# Designing a minibinder against a cupin protein

The target is a Cupin type-2 domain-containing protein from a Thorarchaeota archaeon.

Target sequence: MRTLVEMVRLFRTADAEELARAGYSARYLANVKFRKSIKDGGFIWVTIPAGTVTAPHAHAKLEEAFVALTTLNIHIDDRELQLERGDVVLVEPGEKHSFSASKNSESSVLAIKFPNLKNDKIEFHSSESAQ

Starting binder: GSLYLLISASYSGKKITITITDFEADDDDDEEELLKKAKDNGRTTTFSLEDSKFKEDDARFLANVIAKVLKYFDPSYNVLVKS

Here is the predicted structure of the unmutated complex.
Amino acid sequence: MRTLVEMVRLFRTADAEELARAGYSARYLANVKFRKSIKDGGFIWVTIPAGTVTAPHAHAKLEEAFVALTTLNIHIDDRELQLERGDVVLVEPGEKHSFSASKNSESSVLAIKFPNLKNDKIEFHSSESAQ
Amino acid sequence: GSLYLLISASYSGKKITITITDFEADDDDDEEELLKKAKDNGRTTTFSLEDSKFKEDDARFLANVIAKVLKYFDPSYNVLVKS
């Protein structure tokens, strides 16, 4: 029995955890809980300065949807896709991806992660010196 | 009952506020009863995005796209949009 019936879970952008990344910002807006097969979903607002190419990464377990809020390109493994506002691209676990912002203006996406795992990132380093 | 997500969006002052409400209702409930159950028994999460470039149409656009994504990931939900 829930005694806190209908607790509003408000997540303000000012209160969101912001992680400064090389060349972009990620504002972790919300973690939405579901009642059935998917456990939860994380909503992250990503903005990328004009002319910026983000460092590639993958996720080990989570699935991710990117909703384009502006035009921009996404590189997924060996594919490059130009996204228009409203386009959605789904990225499966293990798929390496990075964004290229428009040259003339800031680019933006809403990322939705299923499940909402914060420590699931696999980074790719161009200067590996051993192993 | 059946599982529902109600997604609503509002726009004010260059801010888009998204509300996602997870609730149960009957398949034959009409819109009025669905909204009442969402309000009375729903689990609500709210977040906002604020950008000087946002316009009123962006709120409806965002709610609809979020609805599509959520329906894709869990098709057992009935997903409703109100913006």

Every structure here, and every gain, loss or tie, is computed rather than measured.

## 1. I20A + N41Y + T46L + F73E

What happens when four scattered binder positions change at once? The mutant scores far below the starting design, which remains the current lead.

In strand 2, alanine loses I20's contacts with target V32 and F43. The pose shifts, and L46 meets that pair, but T46's backbone hydrogen bonds to target R9 and F11 are gone. Y41 rests against target R35, while E73 brings a negative charge near target E63. Lost strand pairing and repulsion are plausible causes, though neither is isolated.

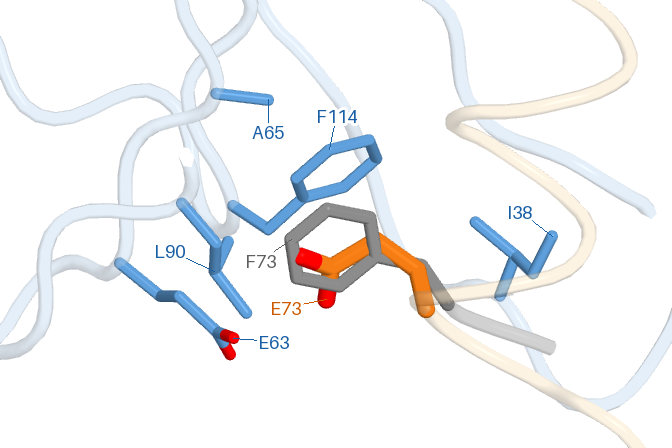
F73E near target E63, L90 and F114, with the old side chain gray, the new one orange and target residues blue. Only one of the repeated predictions is pictured each time, with dashes for its possible hydrogen bonds; only those that persist from model to model count as bonds in the text.

## 2. L3Y + F61M

Suppose strand 1 gains a ring while helix 2 gives one up? By the model, this mutant is more likely to bind, and it becomes the current lead.

Y3 keeps leucine's contact with target K36 and adds R35, perhaps because a ring lies well along those long side chains. M61 stays against target G86 but drops phenylalanine's contact with R85. Either mutation could supply the gain.

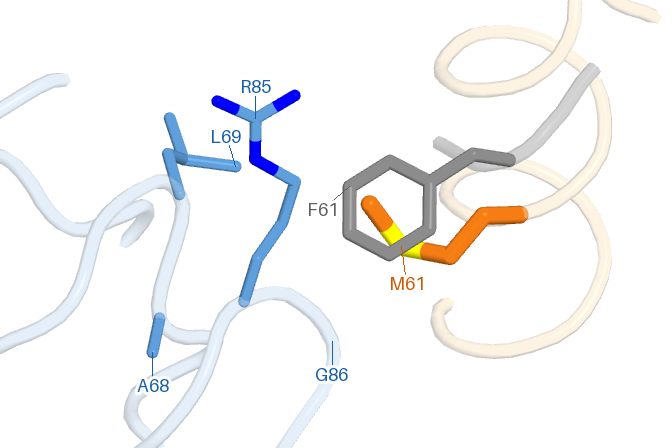
F61M beside target R85 and G86.

## 3. D22V + I66R

How does removing a charge from strand 2 and adding one to helix 2 play out? The result falls far below the current lead.

The model cannot place this mutant reliably, so only the old contacts offer clues. D22 forms a salt bridge with target R35, which valine cannot do. I66 sits against target F43 and L110, a greasy patch where burying arginine would probably be costly.

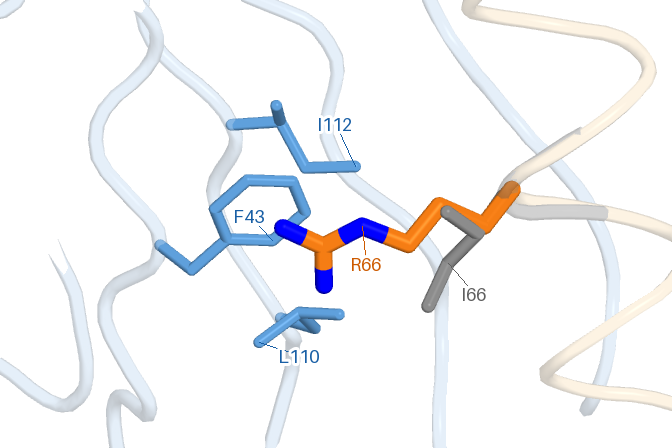
I66R laid onto the earlier pose, near target F43, L110 and I112.

## 4. Y72I

What if a tyrosine in helix 2 becomes isoleucine? The mutant scores about level with the current lead, and Y72 stays.

Tyrosine leans on target L90, whereas isoleucine only grazes it. The binder shifts, bringing its F73 against target A65 while its D74 loses hydrogen bonds to target S37. The ring at 72 appears dispensable.

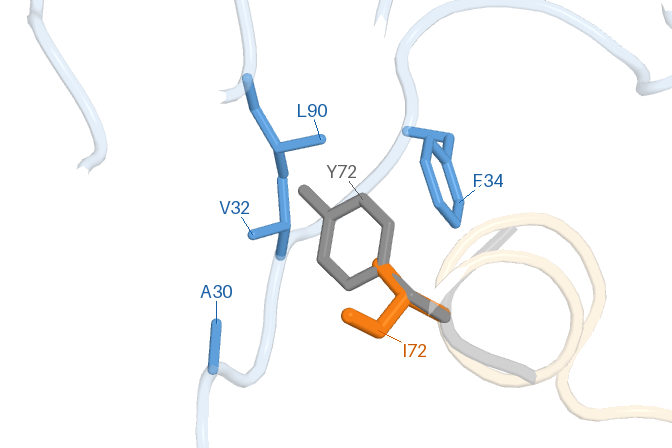
Y72I near target V32, F34 and L90, with the old binder laid onto the new pose.

## 5. F47Y + L70P

What follows from a hydroxyl in strand 3 and a proline in helix 2? Binding becomes far less likely, by the model, and neither is kept.

No dependable pose emerges. In the current lead, F47 nestles against target L29, A30 and F43, and L70 against target F34 and F114. Proline lacks the backbone hydrogen a helix relies on, and tyrosine's hydroxyl may find no partner in this nonpolar patch. Either could be responsible.

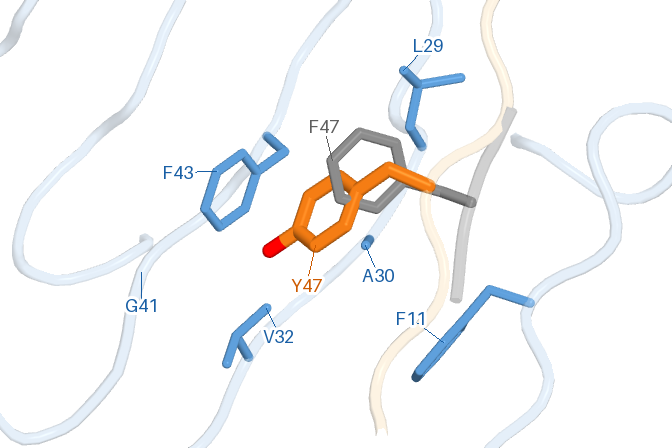
F47Y laid onto the earlier pose, among target L29, A30 and F43.

## 6. Y3L + T44V + S48T + M61F

What if positions 3 and 61 revert while strand 3 changes twice? This mutant scores below the current lead and is set aside.

L3 loses target R35, and F61 regains target R85. In the shifted pose, V44 pairs its backbone with target M7 and R9, while T48 preserves serine's backbone bond to target T13. The decline fits the undoing of the earlier gain, although the strand mutations may contribute.

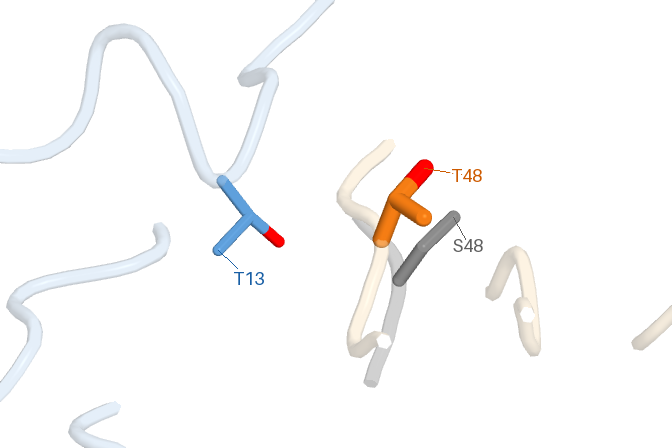
S48T beside target T13.

## 7. L49R

How does arginine fare in place of a strand 3 leucine? It scores far below the current lead, so leucine stays.

L49 lies against target L29 and W45. Arginine touches target W45 and T13, but leaves L29 and approaches the positively charged R27. The pose moves, and distant contacts are lost too. Repulsion and poorer hydrophobic packing probably explain the damage from this lone mutation.

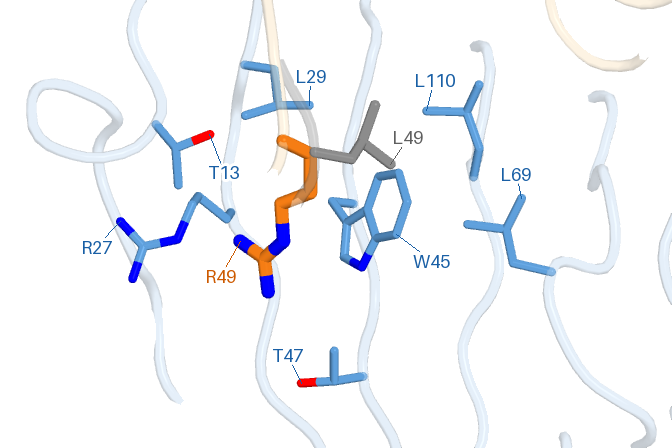
L49R among target T13, R27, L29 and W45.

## 8. Y3M + E50D

What about methionine in strand 1 with a shorter acid in strand 3? Predicted binding is about as likely as before, and the current lead stands.

M3 reaches both target R35 and K36, as tyrosine does, suggesting that reach matters more than aromaticity. Either acid at 50 merely brushes target W45.

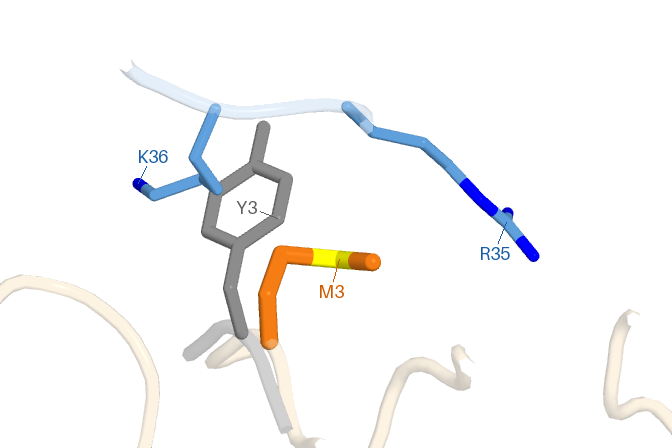
Y3M alongside target R35 and K36.

## 9. T45W + F47I

Suppose one strand 3 side chain grows and another shrinks? The pair scores below the current lead and is dropped.

W45 touches target R9, V32 and K33, but gives up threonine's hydrogen bond to R9 and contact with F11. I47 keeps target A30 and F43 while losing L29. The binder shifts, and its I20 leaves target V32. The original distribution of bulk seems to fit better.

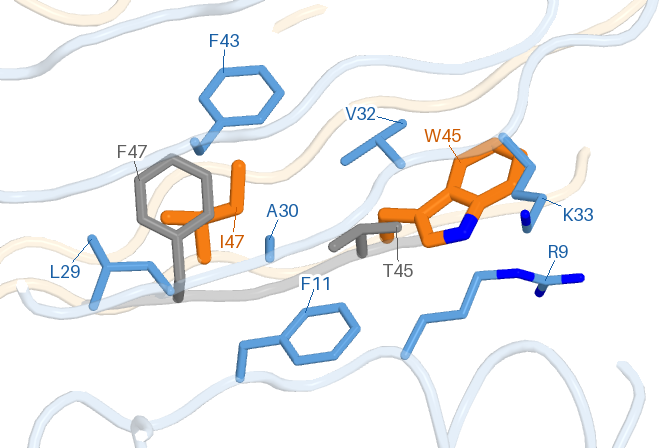
F47I and T45W near target R9, F11, L29, V32 and F43.

## 10. E24S + L49A + V65A + L70F

Where do three smaller side chains and one larger one leave the design? It is less likely to bind, by the model, and the current lead holds.

A49 retains target W45 but loses L29. In helix 2, A65 retains target V67 but loses V88, while F70 adds target F43. Position 24 contributes little contact either way. The alanines may remove more useful packing than the new ring supplies.

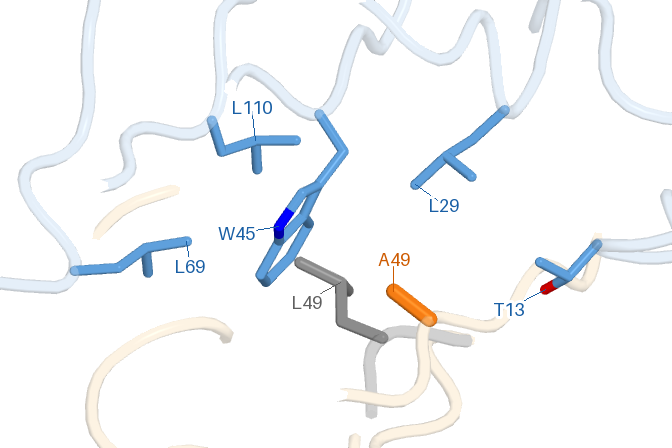
L49A near target L29 and W45.

## 11. R43K + L49I

What do two conservative swaps in strand 3 do? They score roughly even with the current lead and are not carried forward.

K43 loses arginine's hydrogen bond to the backbone of target K33 and remains near the like-charged target R9. I49 covers target L29 and W45, as leucine does. The pose shifts, but the similar chemistry fits a neutral result.

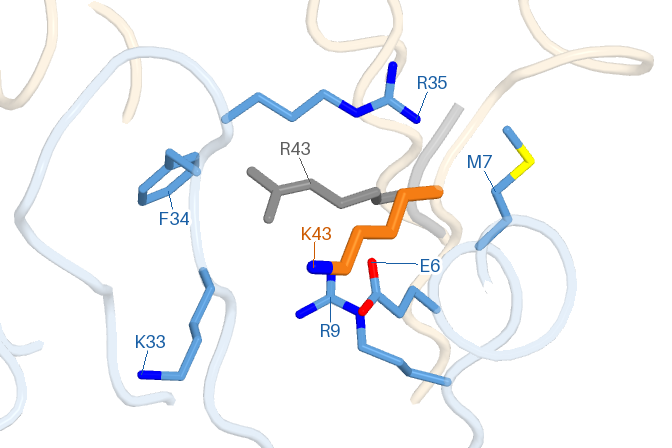
R43K near target E6, M7, R9 and K33.

## 12. L49M

And methionine at that same position 49? It scores above the current lead and takes its place.

Its partners are still target L29 and W45. Elsewhere, binder Y77 gains a hydrogen bond to the backbone of target K36, while binder V69 and F73 lose some packing. A flexible, unbranched chain may settle better against tryptophan, but the contacts alone do not explain the gain.

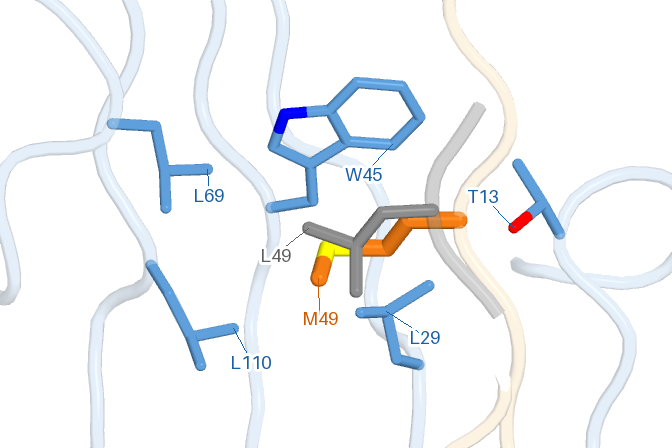
L49M against target L29 and W45.

## 13. Y72H

How does histidine compare with tyrosine in helix 2? The two score about the same, and the current lead keeps Y72.

Histidine maintains contact with target L90 but lacks the hydrogen bond that tyrosine now makes to target E92. That bond seems to add little, possibly because water can replace it.

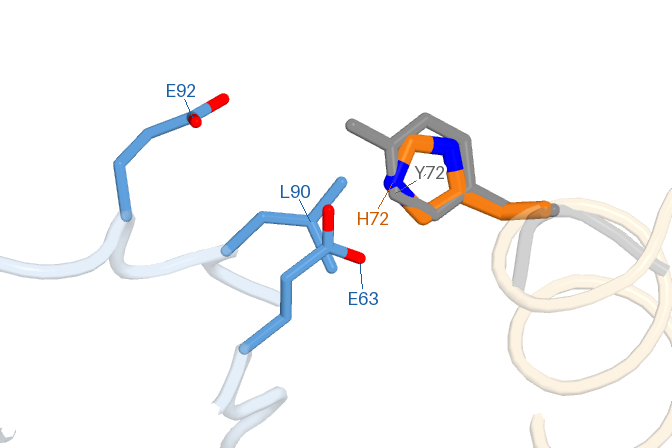
Y72H near target E63, L90 and E92.

## 14. F73L + S76H

What comes of changing helix 2 and the following loop together? The model rates this mutant less likely to bind than the current lead, so both mutations are discarded.

F73 spans target E63, E64, I112 and F114, whereas leucine reaches only F114. H76 loses serine's hydrogen bond and packing with target K36. Both sites give something up, so the blame cannot be assigned to one.

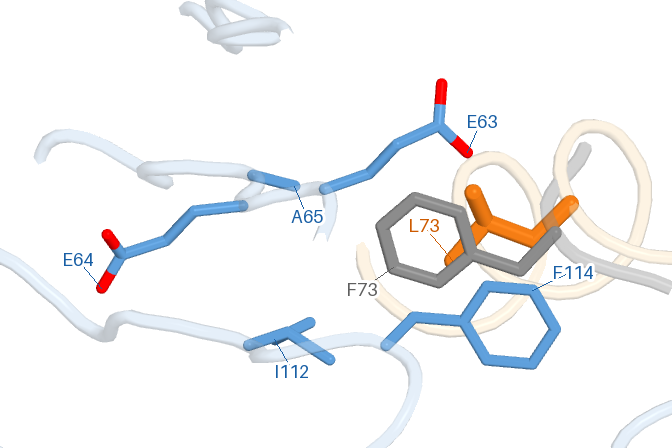
F73L near target E63, E64, I112 and F114.

## 15. S48L + L62K

What if strand 3 gains a leucine and helix 2 trades one for lysine? The mutant lands far below the current lead and goes no further.

L48 adds contacts with target L10 and R12 and a backbone bond to F11. K62 still touches target L69, but now brings a charge to a nonpolar neighbor, a plausible penalty. Binder D22 also loses its salt bridge to target R35. New local contacts do not guarantee a better design.

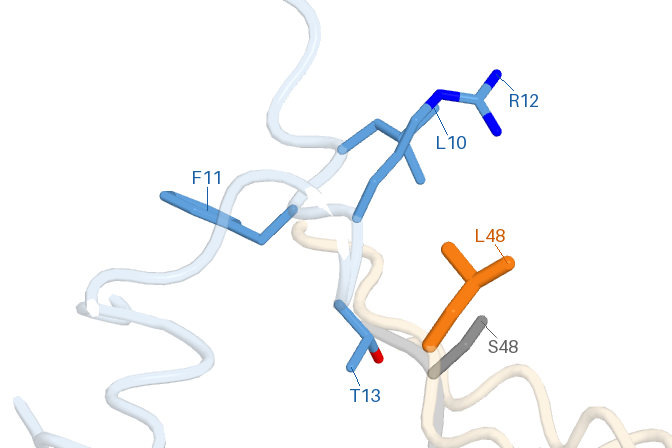
S48L beside target L10, F11, R12 and T13.

## 16. I16V + R43L + F73W + D74N

How do four mutations across two strands, helix 2 and a loop add up? Together they score above the current lead, and all are kept.

W73 retains phenylalanine's partners, adds target A65 and K113, and hydrogen-bonds to target E63, as its indole NH allows. N74 gains contact with target F114. L43 makes only glancing contact, but removes a positive charge near target R9 and R35. Position 16 has no lasting contact before or after. Broader packing and reduced repulsion are likely contributors, though no mutation is tested alone.

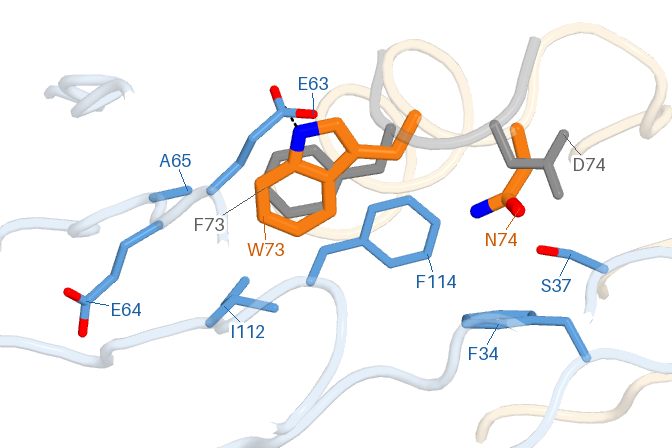
F73W and D74N near target S37, E63, A65, I112 and F114.

## What the target wants

Mutant 16 is the best design overall and scores far above the start. It carries L3Y + I16V + R43L + L49M + F61M + F73W + D74N.

Final binder: GSYYLLISASYSGKKVTITITDFEADDDDDEEELLKKAKDNGLTTTFSMEDSKFKEDDARMLANVIAKVLKYWNPSYNVLVKS

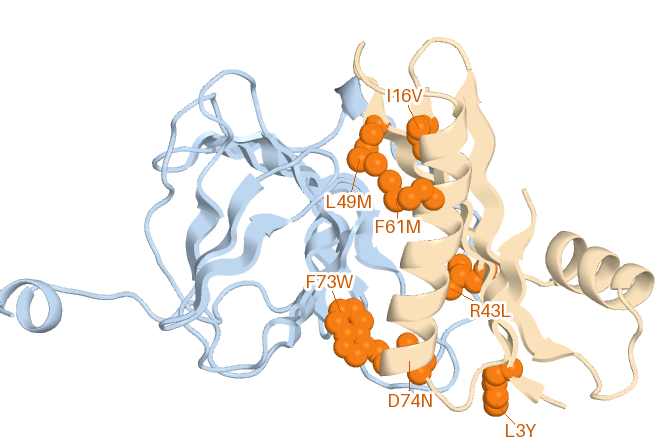
The final complex, with the target pale blue, the binder pale orange and side chains that differ from the start as orange spheres.

The predictions favor backbone pairing between binder positions 44 and 46 and target R9 and F11, beside a broad hydrophobic face. Binder I20, F47, I66 and L70 gather around target F43, while L62 and V65 extend the nonpolar surface. The clearest preference is at 49, against target L29 and W45: methionine does best, leucine and isoleucine serve, and arginine does badly.

With less certainty, since these mutations come in groups, the predictions favor a large aromatic hydrogen-bond donor at 73, an acid at 22 for target R35, a long side chain at 3 and an uncharged one at 43. Positions 50 and 72 tolerate the swaps tried. The model's results argue against charges on the hydrophobic face, like charges near target R27 or E63, trimming the packing residues to alanine, and proline within helix 2.